# Side-chain swaps in a nanobody against S100 calcium binding protein V2

Our target was S100 calcium binding protein V2, from teleost fish: MAQFSELEKAINTLVSQFHSASADNGPTLKTEEFKGLLSSELPNLVTGIGSEQGLSEILRKMGVADGEGISFKHFWNLIQSLATTQHSILGGQKGSKCSCILL

Our starting nanobody, numbered sequentially along its chain, was: QVQLQESGGGLVQAGGSLRLSCAASGSIFLHSNLGWYRQAPGKEREFVATIGSHGSTAYADSVKGRFTISRDNAKNTVYLQMNSLKPEDTAVYYCAVKNYYGFYDYGAYFYWGQGTQVTVSS

Predicted complex (target, then binder):
């Protein structure tokens, strides 16, 4: 990797983590691949995905239709939500810790 | 520089088993889809099995139920357990990695090992 900044590397990590989770190298993730990605890489920010109800709720909030593969745009919607929550916490709006299954 | 080193090939009787190993470069192993491909003499290289970064797998129909791919991230190693081997499994087996770390060249880079010979006698 060339002389990239930490922020540029972070963006590349998001993209590469999504794509490398696919076993068939397709453009979308299967539900089980996505669950593996979340549980391995975001276990502290995304909780409750061990249940079918919790996982289904997260997928619905990301805009994933029933039976639809998870696209990078869907994944980005989740990342955007998590980053917005983190921004609020670090900006000092509240001292409380947030549950990461968000509306 | 990506380096892949296969081992575990050899001569085996039909019905036998072999386990192939592929040691991959450290950081390249993370964020990578890893796989096994094979090429018999006079034939095109064909897909055998792949494993995603978090353990999801895919197999060619011809090997389902007989072959198992796995990865050990602590050892930077991917394995192919081959059971119930048949003469038609005879080929050079290649480890491959699809690397997604190319920021400016977003397309994946495919890297290949040197190959290990598997010969299944009847």
């Amino acid at each position: 990797m060339a002389q990239f900044s930490e922020l540029e590397k972070a963006i590349n990590t998001l993209v590469s983590q999504f794509h490398s989770a696919s076993a068939d190298n397709g453009p979308t993730l299967k539900t089980e691949e996505f669950k593996g990605l979340l549980s391995s890489e975001l276990p502290n920010l995304v909780t409750g995905i061990g249940s079918e109800q919790g996982l289904s709720e997260i997928l619905r909030k990301m805009g994933v239709a029933d039976g639809e593969g998870i696209s990078f745009k869907h994944f980005w919607n989740l990342i955007q939500s998590l980053a917005t929550t983190q921004h609020s916490i670090l900006g000092g709006q509240k001292g409380s810790k947030c549950s990461c299954i968000l509306l | 520089q990506v380096q892949l080193q296969e081992s575990g090939g050899g001569l085996v009787q039909a019905g036998g088993s072999l386990r192939l190993s592929c040691a991959a470069s450290g950081s390249i192993f993370l964020h990578s889809n890893l796989g096994w491909y094979r090429q018999a003499p006079g034939k095109e290289r064909e897909f055998v099995a792949t494993i995603g970064s978090h353990g999801s797998t895919a197999y060619a129909d011809s090997v389902k139920g007989r072959f198992t791919i796995s990865r050990d991230n602590a050892k930077n190693t991917v394995y192919l357990q081959m059971n119930s081997l048949k003469p038609e499994d005879t080929a050079v087996y290649y480890c491959a990695v699809k690397n997604y770390y190319g920021f400016y060249d977003y397309g994946a880079y495919f890297y290949w090992g040197q190959g290990t010979q598997v010969t299944v006698s009847s």

Every structure and binding outcome here was predicted by computation, not measured.

## 1. T57F and Y101H

We began with binder swaps T57F in CDR2 and Y101H in CDR3. The starting design, our first reference, had no reliable placement on the target, so the old contacts were unknown.

The pair was predicted to make the binder less potent. This variant could not be placed either, leaving no contacts to explain why.

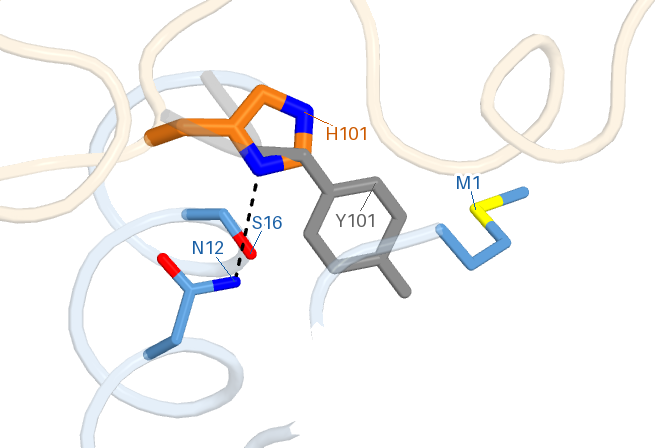
Y101H near target M1, N12 and S16, with the old side chain gray, the new one orange and target residues blue. Throughout, dashed lines are the polar contacts of just the one model drawn; the text counts only contacts that most of the models share.

## 2. Y100W and Y104K

Next came two CDR3 tyrosines, their partners likewise unknown: Y100W enlarged one ring, and Y104K traded the other for a positive charge.

This form was predicted to grip about as tightly as the reference. Its placement remained uncertain, so we learned little about either position.

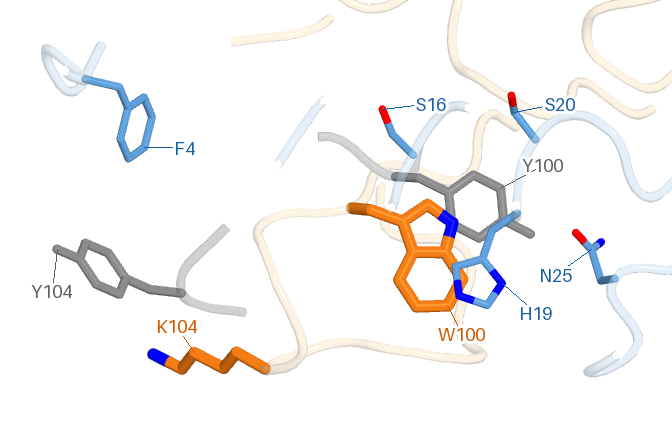
Y100W and Y104K with target F4, S16, H19, S20 and N25.

## 3. A58L and G102V

Still without known contacts, we added hydrophobic bulk through A58L in CDR2 and G102V in CDR3.

The change was predicted to enhance affinity, and this variant became the reference. Now we had a credible complex: L58 rested against target D24, and V102's backbone hydrogen-bonded to target N12. Leucine may have added useful surface, and valine may have restrained a flexible loop, but we could not divide the credit.

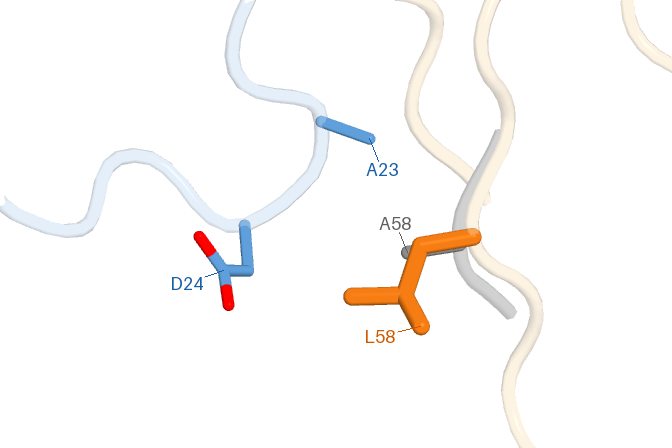
A58L beside target A23 and D24.

## 4. Y106P

Binder Y106, in CDR3, had no lasting contact with the target. Here it became proline.

Think of Y106P as a predicted upgrade to binding; we carried it into the reference. Proline made no lasting contact either, so contacts did not explain the gain. Perhaps its restricted backbone favored a suitable loop shape.

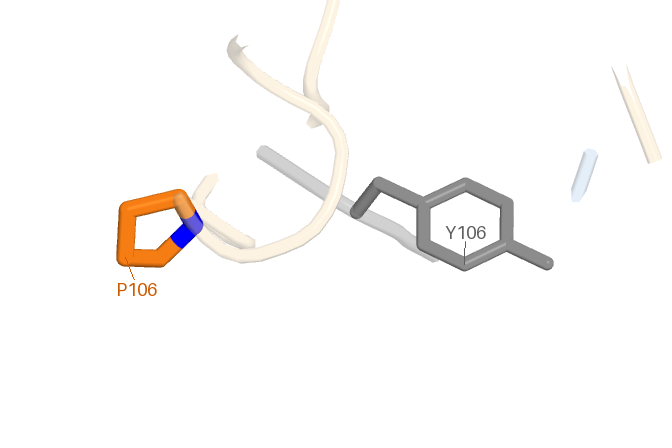
Y106P, with the old binder laid onto the new pose and no target residue close enough to draw.

## 5. S32Y and Y100S

This variant paired S32Y in CDR1 with Y100S. Binder S32 only grazed target S20, while Y100 lay against target S16, H19 and S20 and hydrogen-bonded to N25.

The swaps were predicted to leave the binder far less potent, and its placement became unreliable. Serine probably could not cover the helix as tyrosine had, though the new bulk at 32 may also have interfered.

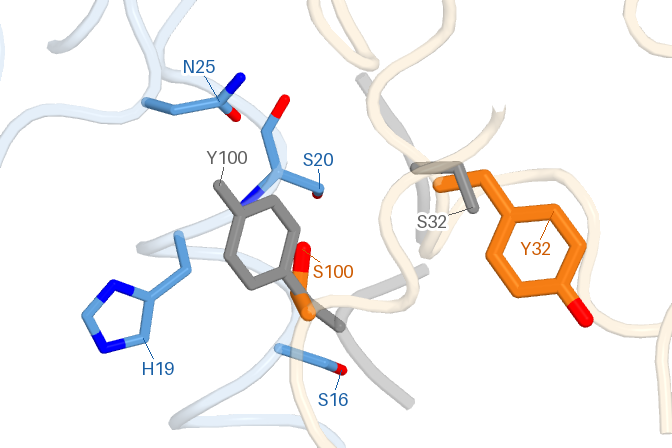
Y100S and S32Y with target S16, H19, S20 and N25.

## 6. T50V and Y101T

Then came T50V in CDR2 and Y101T. Binder T50 hydrogen-bonded to the backbone of target A23, and Y101 leaned on target M1, N12 and S16.

This form was expected to grip far less tightly, and no dependable complex emerged. Valine lacks threonine's hydroxyl, and threonine lacks tyrosine's reach; either loss could have been responsible.

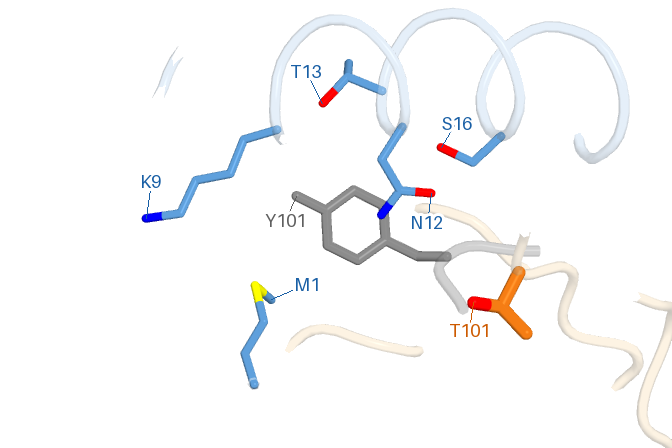
Y101T with target M1, K9, N12, T13 and S16, the variant laid onto the earlier design's pose.

## 7. H54Y and A108S

Now consider H54Y in CDR2, with A108S in CDR3. Binder H54 hydrogen-bonded to target Q17 and S40 and sat against G36, L37, S40 and E41. A108 had no consistent partner.

The pair gave a large predicted enhancement of affinity and became the reference. Y54 covered the same helical patch, added target A21 and hydrogen-bonded to E41. The histidine's hydrogen bonds went, as did binder S53's bond to the A21 backbone. The larger ring plausibly filled this site better. S108 still had no partner, though we could not exclude an indirect contribution.

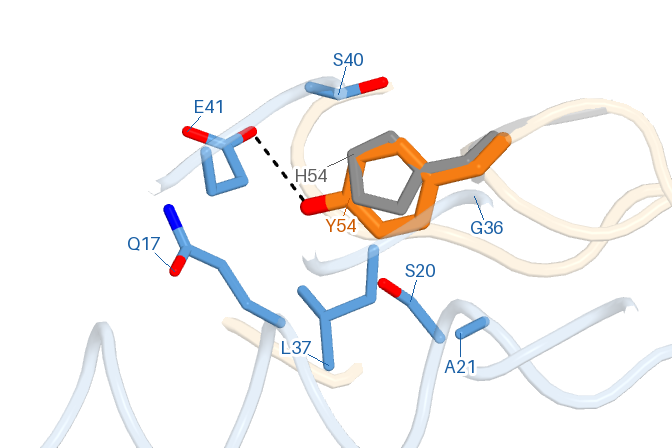
H54Y among target Q17, S20, A21, G36, L37, S40 and E41.

## 8. L58D and K98R

Here L58D accompanied K98R in CDR3. Binder L58 had rested on target D24, and K98 on target N25.

Think of this pair as a predicted downgrade, so the reference stayed. R98 still met N25, but D58 contacted target A23 instead of D24. Repulsion between the aspartates was a plausible cause, although the bulkier arginine may have mattered too.

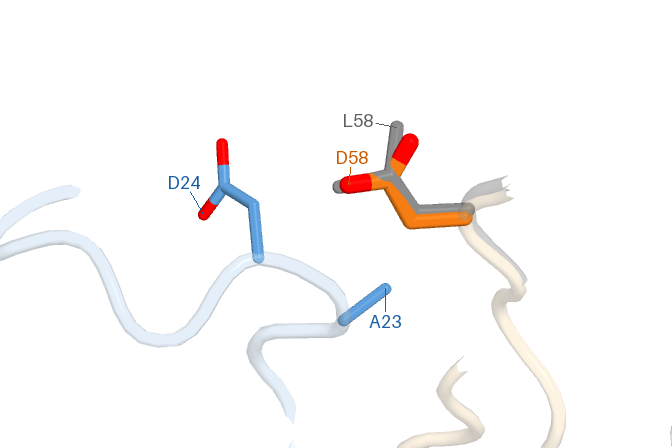
L58D beside target A23 and D24.

## 9. H31A and Y100T

We next combined H31A in CDR1 with Y100T. Binder H31 lay along target T13, S16 and Q17, hydrogen-bonding to S16. Y100 spanned target S16, H19 and S20, with its bond to N25.

The modelled binder was far less potent. A31 lost steady contact with the target. T100 kept the helix contacts and bonded to S16 through its backbone, but no longer reached N25, and binder N33 also let go of N25. Shortening both side chains probably weakened the hold on helix and loop together.

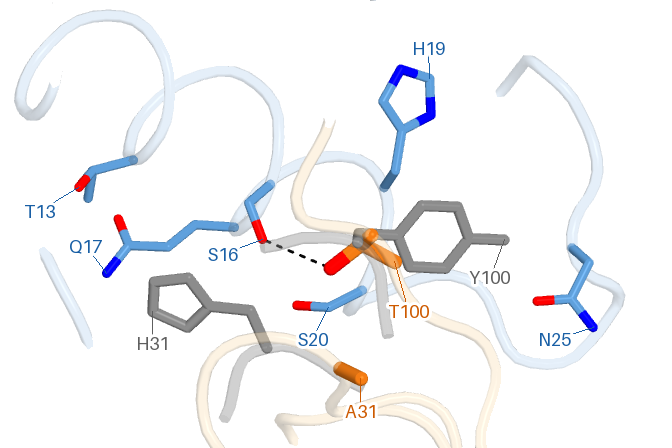
Y100T and H31A with target T13, S16, Q17, H19, S20 and N25.

## 10. G52L

Binder G52, in CDR2, just skimmed target S20, A21, S22 and A23. This variant gave it a leucine side chain.

The G52L form was predicted to grip far less tightly and could not be reliably positioned. Those light contacts probably marked a close approach with no room for leucine.

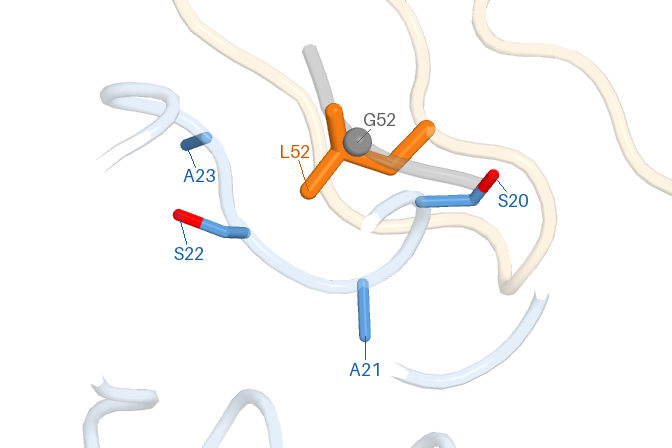
G52L facing target S20, A21, S22 and A23.

## 11. N33R and G52P

The same glycine next became proline, alongside N33R in CDR1. Binder N33 had hydrogen-bonded to the backbone of target S22 and A23, and both touched and bonded to N25.

The change sharply reduced predicted affinity and left the binding geometry unresolved. Arginine may have been too long for asparagine's close-range bonds, while proline could have crowded or distorted CDR2.

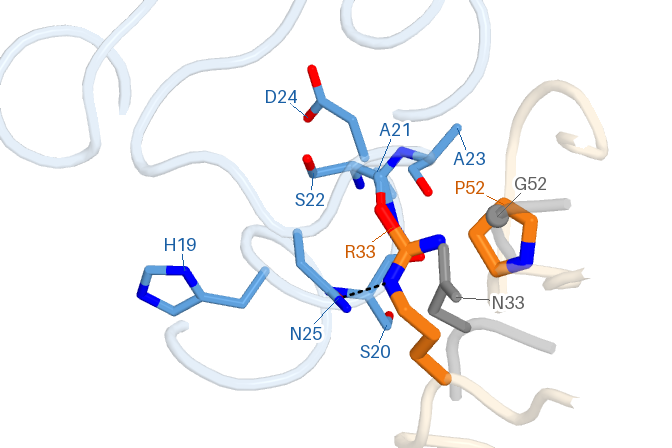
N33R and G52P with the target stretch from H19 to N25.

## 12. T57I and Y100G

This time T57I came with Y100G. Binder T57 merely brushed target A23, while Y100 bridged target S16, H19, S20 and N25.

Think of these swaps as a large predicted downgrade. I57 still brushed A23, but G100 only grazed target N12 and S16. Binder H31 lost target T13 and its bond to S16, and N33 lost its bond to A23. New contacts, from binder S56 to target A21, F103 to I11 and Y104 to F4, did not compensate. Removing the ring probably let the interface shift, though that swap was not tested alone.

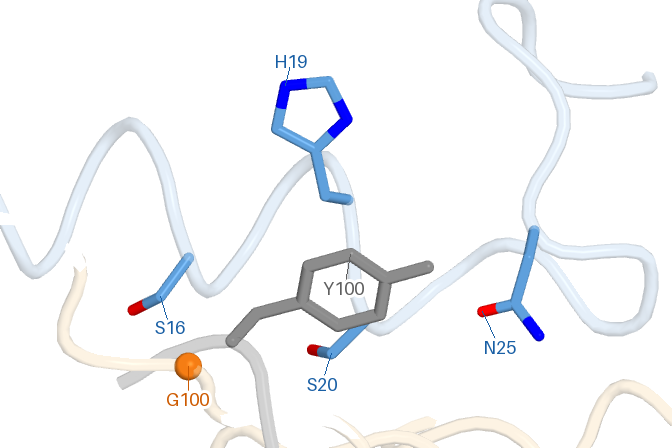
Y100G with target S16, H19, S20 and N25.

## 13. Y54K

Binder Y54 covered target A21, G36, L37, S40 and E41, and hydrogen-bonded to E41. What would lysine do there?

Y54K was predicted to make the binder less potent. Yet lysine formed a salt bridge with E41, bonded to target Q17 and kept the other contacts except A21. Binder S53 and S56 even gained hydrogen bonds to the target's A21 backbone and E33, respectively. Apparently a broad, rigid ring suited this patch better than a flexible, charged chain.

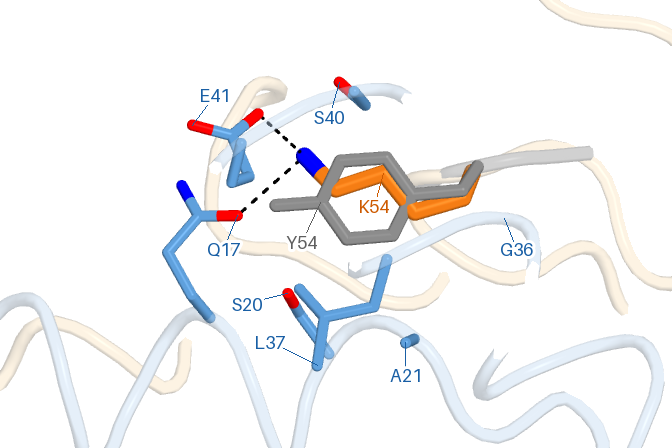
Y54K among target Q17, S20, A21, G36, L37, S40 and E41.

## 14. T50S

We returned to binder T50 and its bond to the backbone of target A23. T50S removed a methyl group.

This form was predicted to grip about as tightly, and the reference kept threonine. Serine made the same bond, suggesting that the hydroxyl did the work and the methyl added little.

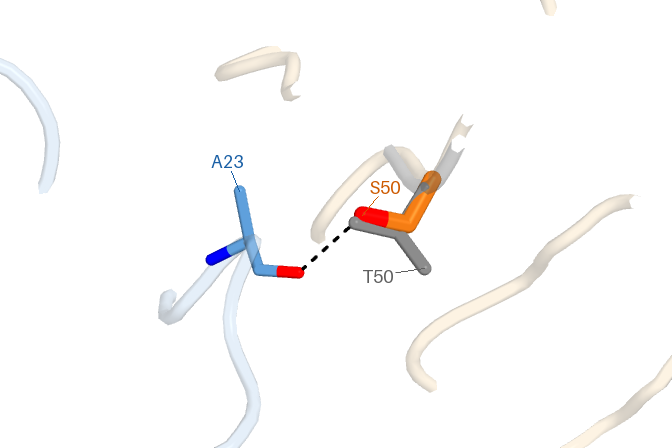
T50S beside target A23.

## 15. H31Q

Binder H31 lay across target T13, S16 and Q17, bonding to S16. Here it became glutamine, another hydrogen-bonding residue.

H31Q greatly reduced predicted affinity. Glutamine kept its contact and bond with S16 but lost T13 and Q17. Binder Y101 also lost S16, while V102 regained its backbone bond to target N12. As with alanine earlier, the likely lesson was that histidine's flat ring mattered for covering the helix.

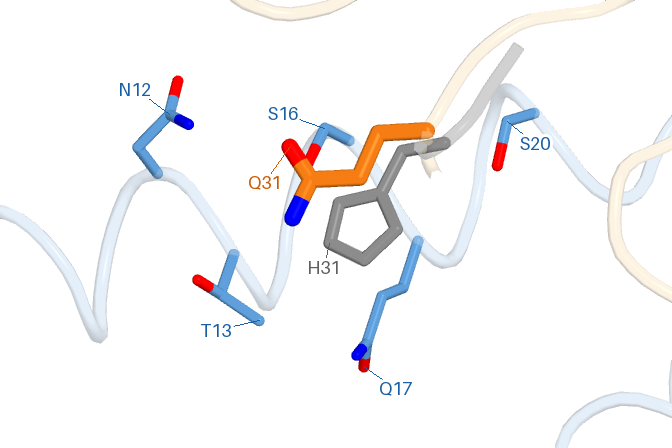
H31Q with target N12, T13, S16, Q17 and S20.

## 16. N33R and Y54F

N33R appeared again, now with Y54F. Binder N33 had been bonded to target S22, A23 and N25, and Y54 to target E41, at the patch its ring covered.

Think of the combination as a steep predicted downgrade, with no trustworthy complex. Both variants carrying N33R fared this way, which cast suspicion on arginine. Phenylalanine also lacks the hydroxyl for bonding to E41, but its separate cost remained unknown.

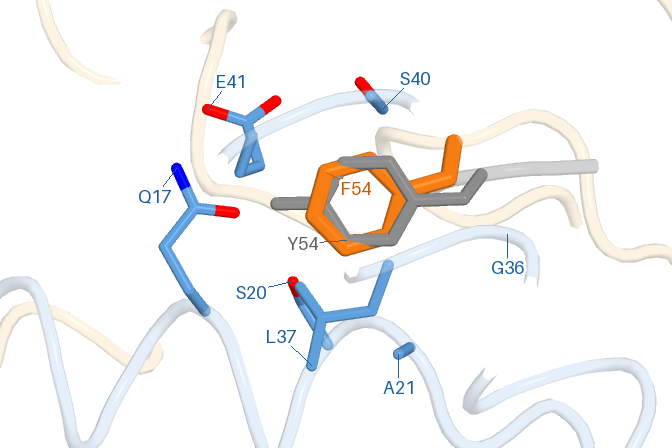
Y54F among target Q17, S20, A21, G36, L37, S40 and E41.

## 17. L58F and Y101F

This variant introduced phenylalanines through L58F and Y101F. Binder L58 had touched target D24, and Y101 had stretched across target M1, N12, T13 and S16.

The pair was predicted to render the binder far less potent. F58 met target A23 and D24, while F101 kept N12, gained F4 and lost the rest. Binder H31 lost its hold on target T13 and S16, though its backbone bonded to S20, and S56 gained bonds to target A21 and E33. Either the extra bulk or the missing hydroxyl may have shifted the binder along the helix.

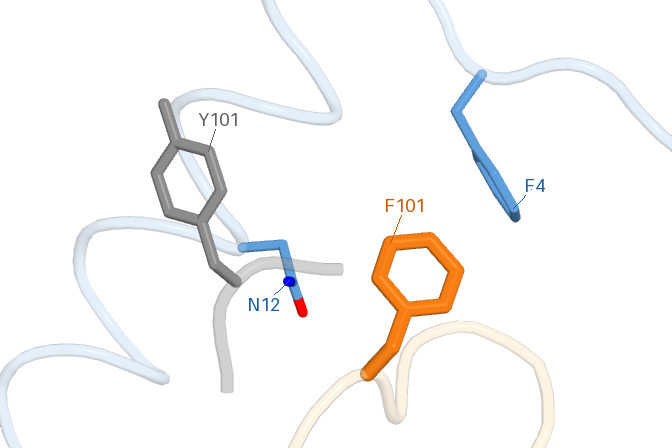
Y101F with target F4 and N12, the old binder laid onto the new pose.

## What this target wants from a binder

The best design was variant 7, carrying H54Y, A58L, G102V, Y106P and A108S. It had a confidently modelled interface and far better predicted binding than the start.

Its sequence was: QVQLQESGGGLVQAGGSLRLSCAASGSIFLHSNLGWYRQAPGKEREFVATIGSYGSTLYADSVKGRFTISRDNAKNTVYLQMNSLKPEDTAVYYCAVKNYYVFYDPGSYFYWGQGTQVTVSS

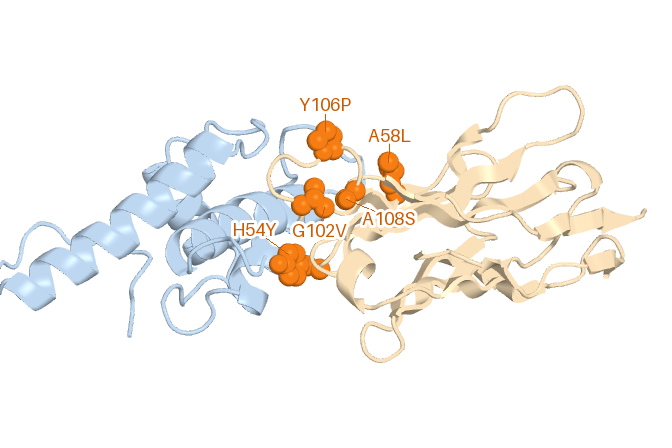
The final complex, with the target pale blue, the binder pale orange and side chains differing from the start as orange spheres.

So what did the predictions favor? Along the target's first helix, they favored flat rings: histidine at binder position 31 and tyrosines at 100 and 101. Binder F103 extended that coverage to target M1, F4, K9 and N12. Over target A21 and the G36 to E41 patch, they favored tyrosine at 54.

Around target S20 to N25, they favored a close fit with small polar groups: asparagine at binder position 33, threonine or serine at 50, and glycine at 52. The untested S53 bonded to target S20, while L58 and K98 rested on target D24 and N25. Valine at 102 and proline at 106 may have helped shape CDR3.

The clearest things to avoid were leucine at 52, glutamine at 31 and lysine at 54. Paired swaps also argued against shrinking 100, replacing Y101, arginine at 33 and aspartate at 58. Above all, the predictions favored keeping those rings against the target, even when a replacement offered new hydrogen bonds or a salt bridge.